The target is a bacterial acyl carrier protein: MSHQSESEEHALTDKETIVKELKKVLVEDLFVSIPEGEIKLEDSIASDLGVDSVGLIELVTILEEKYGIEISSDEAASENLRTLDRLSSLVLAKIAARGDEPVVSESRG

The starting binder is an antibody Fv: VH: EVQLVESGGGLVQPGGSLRLSCAASGFSDDSNYVHWVRQAPGKGLEWVAVIRTQNGGTAYADSVKGRFTISADTSKNTAYLQMNSLRAEDTAVYYCARIDLSFRRSLPYWGQGTLVTVSS VL: DIQMTQSPSSLSASVGDRVTITCRASQDIGKMLAWYQQKPGKAPKLLIYSASRLVSGVPSRFSGSGSGTDFTLTISSLQPEDFATYYCQQKDSRPLTFGQGTKVEIK

A model of the two together, with the target as the first chain:
Amino acid sequence: MSHQSESEEHALTDKETIVKELKKVLVEDLFVSIPEGEIKLEDSIASDLGVDSVGLIELVTILEEKYGIEISSDEAASENLRTLDRLSSLVLAKIAARGDEPVVSESRG
Amino acid sequence: EVQLVESGGGLVQPGGSLRLSCAASGFSDDSNYVHWVRQAPGKGLEWVAVIRTQNGGTAYADSVKGRFTISADTSKNTAYLQMNSLRAEDTAVYYCARIDLSFRRSLPYWGQGTLVTVSS
Amino acid sequence: DIQMTQSPSSLSASVGDRVTITCRASQDIGKMLAWYQQKPGKAPKLLIYSASRLVSGVPSRFSGSGSGTDFTLTISSLQPEDFATYYCQQKDSRPLTFGQGTKVEIK
Repeated sequence: MSHQSESEEHALTDKETIVKELKKVLVEDLFVSIPEGEIKLEDSIASDLGVDSVGLIELVTILEEKYGIEISSDEAASENLRTLDRLSSLVLAKIAARGDEPVVSESRG
Repeated sequence: EVQLVESGGGLVQPGGSLRLSCAASGFSDDSNYVHWVRQAPGKGLEWVAVIRTQNGGTAYADSVKGRFTISADTSKNTAYLQMNSLRAEDTAVYYCARIDLSFRRSLPYWGQGTLVTVSS
Repeated sequence: DIQMTQSPSSLSASVGDRVTITCRASQDIGKMLAWYQQKPGKAPKLLIYSASRLVSGVPSRFSGSGSGTDFTLTISSLQPEDFATYYCQQKDSRPLTFGQGTKVEIK
């Protein structure tokens, strides 16, 4: 119980940061009409927030740049982009995997 | 083949109004953000406003909020900057600029600029 | 607002010199930074996006580095066509803000 609770608190803290940034992007870059404080984790990005397919491409592009990650065409076409909850979980997973492979073309020498 | 052309600059007295246009051609993507960026003589670059043409969302720098209005006519592939209550400090070359998703929302496309001079 | 502070404001250099320009953000912006070159009477030209990614067609003597708050533009061997003013720009948060510029002049 305490171990699983600590893991969930850590994941929620990291995920909470990503969710906050995601809400900011939705409002500041995509101009969704819902105030940032009223956007919910379970909101559908398309139907509840009014983001169309072009907007989803823009959203993915912004997140890739912000976090230095790559979201594949298959991942972007999946259910991962349906809600803030799913998208933030995908971003968190991609950030964790980023340490195993260079996704940025910066020099290391 | 990609081109942005600003127009509508000129000499205007303080308190006056002016409308700038930014006509675009050669763009193939469906998503578009049009920015206005200005540069006072001998000074640096200052972001002014943005419109997301897909949904009409707009944002402004504090220095122009309430006085300037950005708009777009997608049928003409043209964005506008309506400038009211002009002040001497609004004197600048005004550039329109557009994003390209290949460059992660940086501004690879700029027009040549149009000069606005606000002077008595 | 995120303030972008460039150093130096100006510099004099000779053809062949290595030039380094720095840009500091007032808060962590990750890699959400671009570099522009501007020549007199011309619009800015995008050189580098995402802090370190070189735009296709820009000479390889230009490079960018940094993440978070501290960023660097380097010209490894200055050429005559590189005498210009350089601007960094953050695109993390609105309002979008530019550094004050660094003028690179011939010595």

The site is largely helical and acidic. One stretch runs from Glu21 through Lys24, Glu28 and Asp29 to Leu30, followed by Phe31 in a loop. Another runs from Val54 through Glu58, Thr61 and Ile62 to Glu65, Lys66 and Tyr67. Binder residues are labelled HC (heavy chain) or LC (light chain) and numbered sequentially along each chain; residues without a label belong to the target.

None of these binders has been made or assayed, and all structures and binding effects are predictions. Each variant is built on, and compared with, the best design so far, called the reference.

## HC F103Y

HC F103Y leaves the modelled interface essentially unchanged. HC Phe103, in CDR-H3, has no persistent contact with the target, and neither does tyrosine. The added hydroxyl finds no partner across the interface, and the starting design remains the reference.

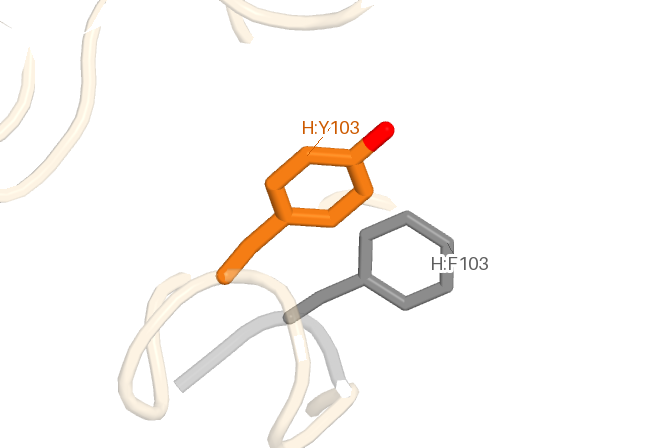
HC F103Y, with the old side chain in gray and the new in orange; target residues, blue in these close-ups, are too distant to appear here. Here and below, any dashes link polar atoms that lie close in one sampled model; the text goes by what most predictions agree on, which may be fewer bonds.

## LC S50N

LC S50N is computed to be unfavorable. In CDR-L2, LC Ser50 lies against Glu65 and hydrogen-bonds to it, whereas asparagine keeps the contact without the bond. The backbone hydrogen bonds from LC Asp92 to Lys24 and from LC Arg94 to Glu28 also disappear. The longer amide may fit poorly in place of a short hydroxyl, unsettling the light chain. The mutation is not kept.

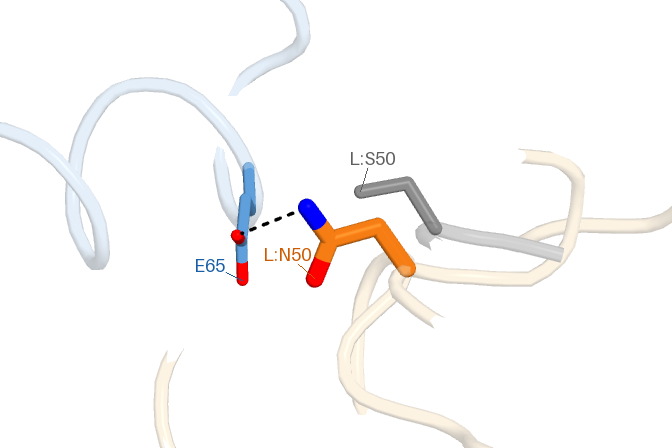
LC S50N beside target Glu65.

## HC R52V + LC S52Q

This variant scores far below the reference. HC Arg52, in CDR-H2, rests against Leu30 and Phe31 and forms a salt bridge with Glu58, while LC Ser52, in CDR-L2, has no lasting contact. The mutated binder cannot be placed reliably on the target, so its contacts cannot be described. Loss of the arginine is the likelier cause, although the pair does not isolate it. Both mutations are dropped.

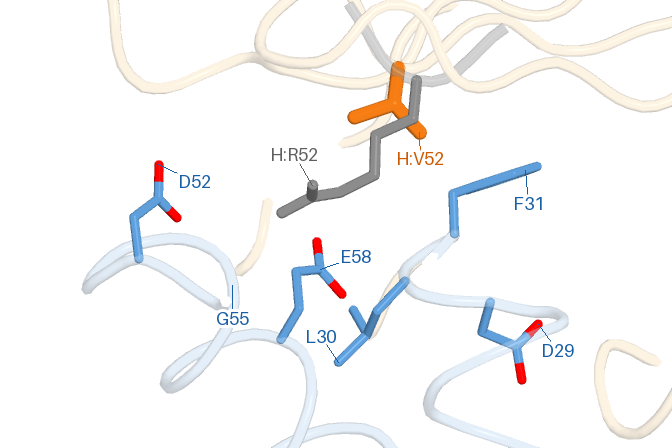
HC R52V with target residues including Leu30, Phe31 and Glu58.

## HC R52A

With HC R52A, the modelled interface deteriorates sharply. Alanine still touches Phe31 but gives up the Leu30 contact and the Glu58 salt bridge. HC Tyr33 gains a contact with Phe31, while HC Ala59 loses one. Arginine appears to suit this position because its long aliphatic stem covers hydrophobic residues while its charged tip reaches a carboxylate, a combination beyond a methyl group. The reference stands.

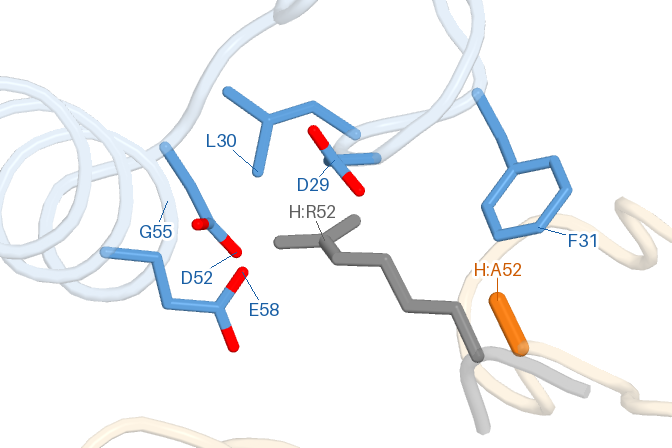
HC R52A near target Leu30, Phe31 and Glu58.

## HC R104G

HC R104G is computed to be favorable. HC Arg104, in CDR-H3, lies across Thr61, Glu64 and Glu65, with a salt bridge to Glu64; glycine only grazes Glu65. New hydrogen bonds form elsewhere, from HC Arg52 to the Leu30 backbone, from HC Gln54 to Asp52, and from the HC Arg105 backbone to Glu65.

Removing a bulky side chain, or adding backbone flexibility, may let the heavy-chain loops settle more closely, outweighing the lost salt bridge. This variant becomes the reference.

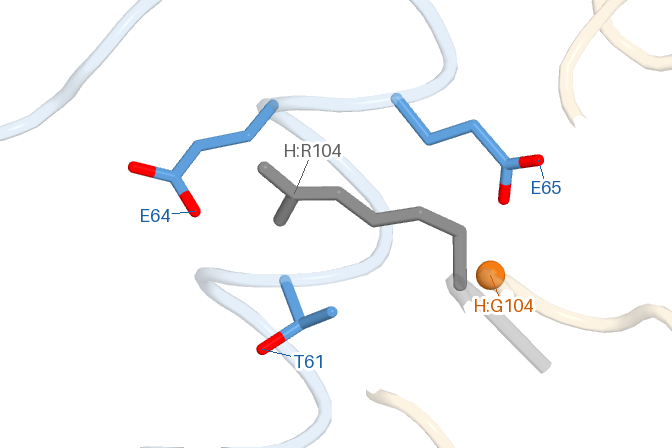
HC R104G opposite target Thr61, Glu64 and Glu65.

## HC Y33V + LC S50Y

The combination HC Y33V + LC S50Y scores below the reference. HC Tyr33, in CDR-H1, contacts both Asp29 and Glu58, hydrogen-bonding to the backbone of the former and to the latter's carboxylate. Valine, short and nonpolar, makes no sustained contact. LC Tyr50 touches Glu65 without the serine's hydrogen bond.

The binder also shifts on the target. HC Arg52 gains a salt bridge with Asp52 and LC Arg94 meets Phe31, but the bonds from HC Arg52 to Leu30 and HC Gln54 to Asp52 are lost, as is the contact of HC Ala59 with Phe31. Either mutation could be responsible, and neither is retained.

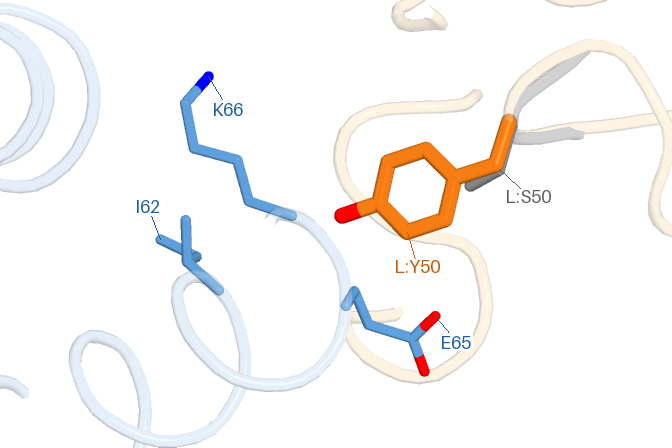
LC S50Y near target Ile62, Glu65 and Lys66, with the old binder superposed on the new pose.

## HC R52K

The modelled interface deteriorates with HC R52K. Lysine preserves the hydrogen bond to the Leu30 backbone and the Phe31 contact, but loses the packing against Leu30 and the Glu58 salt bridge. HC Tyr33 and HC Arg105 also lose packing with Asp29, and the backbone bond from HC Arg105 to Glu65 goes. New contacts from HC Tyr33 to Phe31 and LC Lys31 to Glu65 do not compensate.

Positive charge alone thus seems insufficient: arginine's broad guanidinium group probably serves Leu30 and Glu58 at once, as a single amine cannot. Arginine is retained.

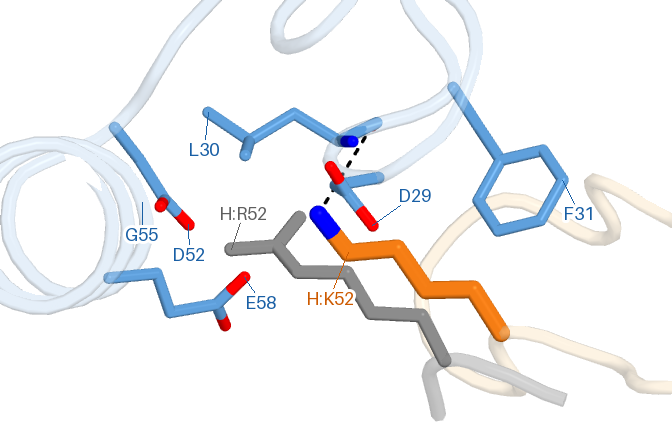
HC R52K alongside target Leu30, Phe31 and Glu58.

## HC R105H + LC K31L

With HC R105H + LC K31L, the modelled interface improves. HC Arg105, in CDR-H3, touches Ile62 and forms a salt bridge with Asp29. Histidine relinquishes Asp29, but hydrogen-bonds to the Glu58 backbone and lies against both Thr61 and Ile62, keeping the backbone bond to Glu65. In CDR-L1, LC Lys31 has no stable contact, whereas leucine rests against Lys66 and forms a backbone-to-backbone hydrogen bond with it. The hydrogen bond from LC Ser50 moves to the Glu65 backbone.

A compact polar ring plausibly fits the helix surface well, and leucine can cover the aliphatic part of Lys66 without charge repulsion. Their contributions cannot be separated, and both enter the new reference.

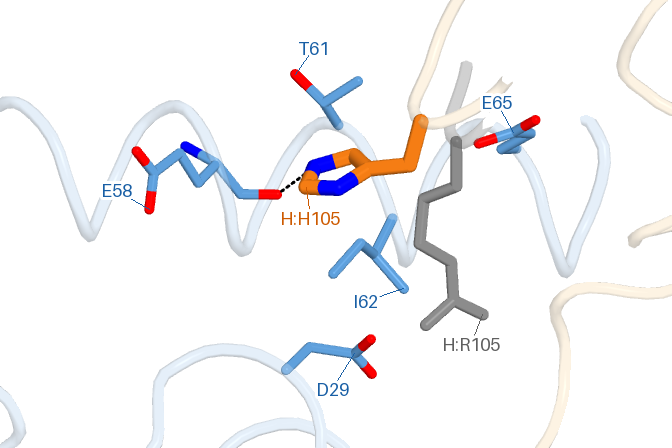
HC R105H with target Asp29, Glu58, Thr61, Ile62 and Glu65.

## HC S106A

HC S106A scores level with the reference. Serine and alanine at this CDR-H3 position both make only glancing contact with Glu65, so the hydroxyl appears to contribute little. The mutation is not carried forward.

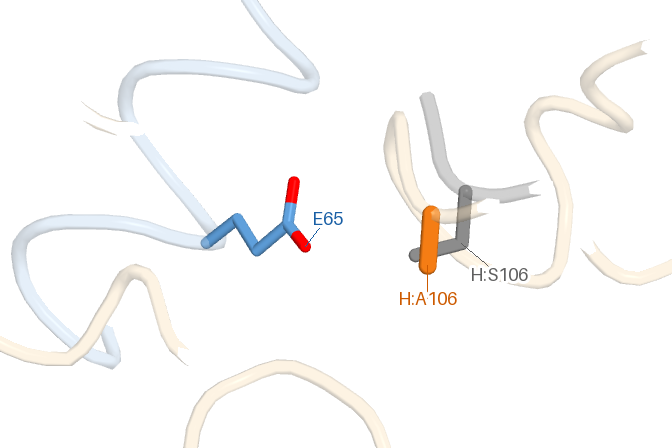
HC S106A near target Glu65.

## HC N32H

HC N32H is computed to be neutral. In the reference, HC Asn32 of CDR-H1 touches Glu58 and hydrogen-bonds to it, while histidine merely brushes Val54 and Glu58. The bond may be dispensable because HC Tyr33 and HC Arg52 engage the same carboxylate. The reference keeps asparagine.

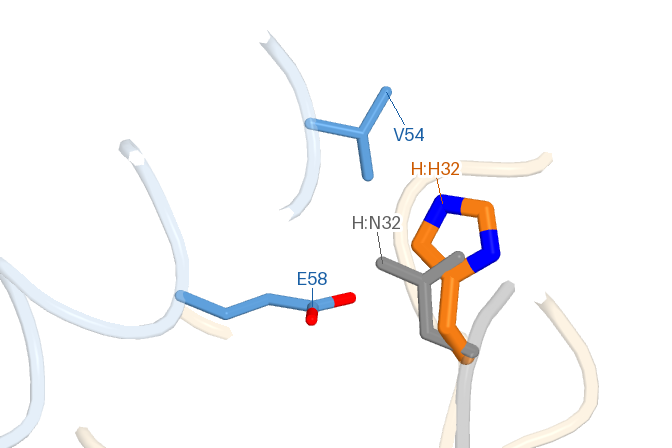
HC N32H beside target Val54 and Glu58.

## LC S93A + LC R94N

The modelled interface is about as good with LC S93A + LC R94N as without. In CDR-L3, alanine loses the hydrogen bond from LC Ser93 to Lys24 and only skims Lys24 and Glu28. LC Arg94 lies against Glu28 and bonds to it through its own backbone; asparagine instead bonds to the Glu28 backbone. HC Asn55 gains a hydrogen bond to the Phe31 backbone. These exchanges may roughly cancel, and the reference is unchanged.

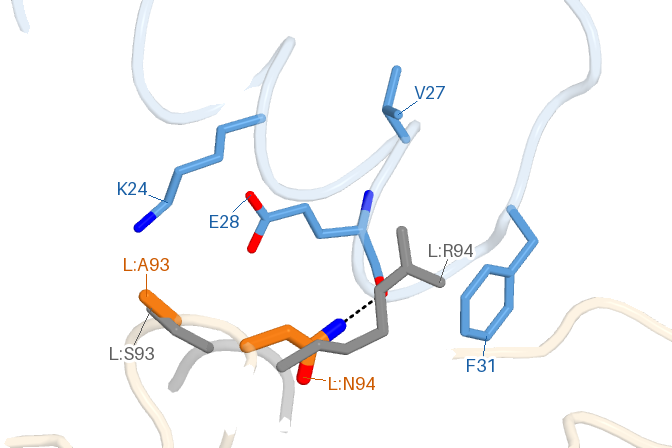
LC S93A + LC R94N with target Lys24, Val27, Glu28 and Phe31.

## LC S50F

LC S50F scores below the reference. Phenylalanine contacts Glu64 and Glu65 but cannot reproduce the serine's hydrogen bond to the Glu65 backbone. LC Leu31 leaves Lys66, bonding instead to the Glu65 backbone and touching Gly68. HC Asn55 gains a bond to the Phe31 backbone, and LC Asp92 is no longer close to the like-charged Glu21, yet these do not make up the deficit.

Asparagine, tyrosine and phenylalanine all forfeit the hydrogen bond at this position, which suggests that it needs a small donor. Serine stays.

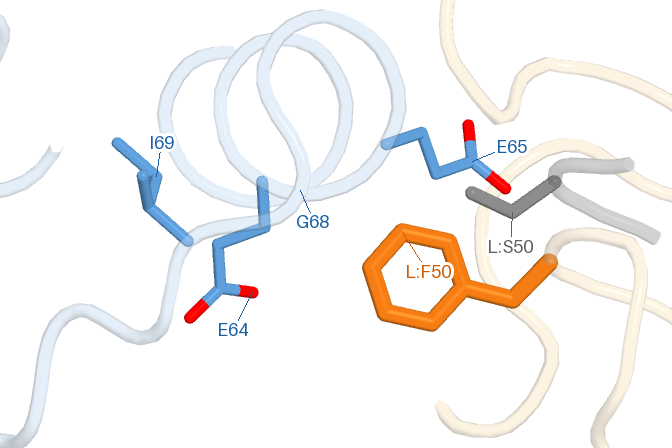
LC S50F near target Glu64, Glu65, Gly68 and Ile69.

## LC R53Q

LC R53Q makes no appreciable difference to predicted binding. LC Arg53, in CDR-L2, has only marginal contact with Gly68, and glutamine has none that persists. The LC Ser50 hydrogen bond returns from the backbone of Glu65 to its side chain. This peripheral charge seems unimportant despite the acidic target, and the mutation is not adopted.

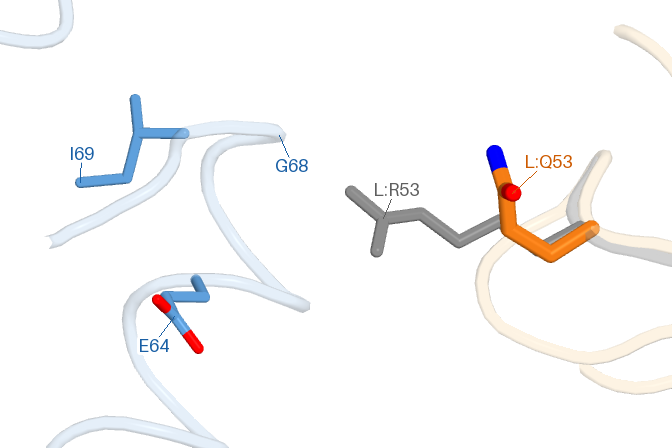
LC R53Q with target Glu64, Gly68 and Ile69.

## LC L31P + LC R94H

This pair is computed to be neither favorable nor unfavorable. LC Pro31 keeps the contact with Lys66 but loses the backbone hydrogen bond, consistent with proline's lack of an amide hydrogen. LC His94 trades the arginine's Glu28 interactions for contact with Phe31. HC Asp30 now touches Val54, and LC Ser50 bonds to the Glu65 side chain rather than its backbone. New packing may offset the lost bonds, and the reference is retained.

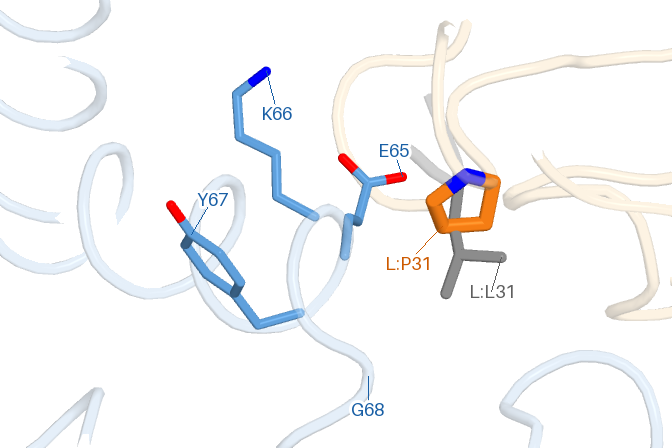
LC L31P beside target Glu65, Lys66, Tyr67 and Gly68.

## HC G57T + LC R53K

HC G57T + LC R53K is computed to be strongly unfavorable. HC Gly57, in CDR-H2, scarcely reaches Phe31, whereas threonine presses against it. HC Arg52 loses its packing with Leu30, and both it and HC Asn55 lose their hydrogen bonds to the Leu30 backbone. LC Lys53 lacks the arginine's faint contact with Gly68. New bonds from LC Ser50 to Glu65 and LC Arg94 to the Glu28 backbone do not compensate.

Since glutamine is tolerated at LC position 53, the likelier explanation is that a branched side chain in place of glycine disturbs CDR-H2, though no variant isolates this. Both mutations are discarded.

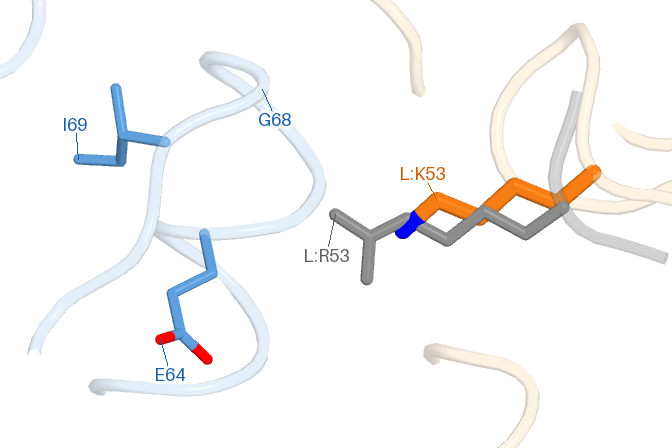
LC R53K near target Glu64, Gly68 and Ile69.

## The resulting design

The best design carries HC R104G + HC R105H + LC K31L. It scores far above the starting binder, and its interface is predicted with confidence.

Its sequence is: VH: EVQLVESGGGLVQPGGSLRLSCAASGFSDDSNYVHWVRQAPGKGLEWVAVIRTQNGGTAYADSVKGRFTISADTSKNTAYLQMNSLRAEDTAVYYCARIDLSFGHSLPYWGQGTLVTVSS VL: DIQMTQSPSSLSASVGDRVTITCRASQDIGLMLAWYQQKPGKAPKLLIYSASRLVSGVPSRFSGSGSGTDFTLTISSLQPEDFATYYCQQKDSRPLTFGQGTKVEIK

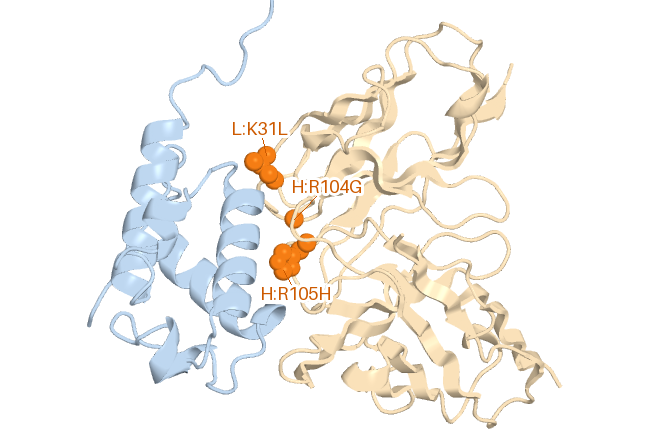
The final complex, with the target in pale blue, the binder in pale orange and the side chains that differ from the start as orange spheres.

## What the predictions favor

The predictions favor a heavy chain anchored where Leu30 and Phe31 lie near Glu58. HC position 52 calls for arginine, which combines hydrophobic contact, a backbone hydrogen bond and a salt bridge. Tyrosine at HC 33, spanning Asp29 and Glu58, and glycine at HC 57 are best preserved, although each is changed only in a pair.

Along the helix from Glu58 to Lys66, close fit appears to matter more than added positive charge. The models favor glycine at HC 104, a small hydrogen-bond donor at LC 50, and histidine at HC 105 together with leucine at LC 31. The salt bridges from LC Lys91 to Glu65 and from LC Asp92 to Lys24 and Lys66 persist in the final design, but their importance is untested.

HC positions 32, 103 and 106 and LC positions 53, 93 and 94 appear more permissive. The changes to avoid are replacing HC Arg52, even with lysine, enlarging LC Ser50, and probably crowding CDR-H2 beside Phe31.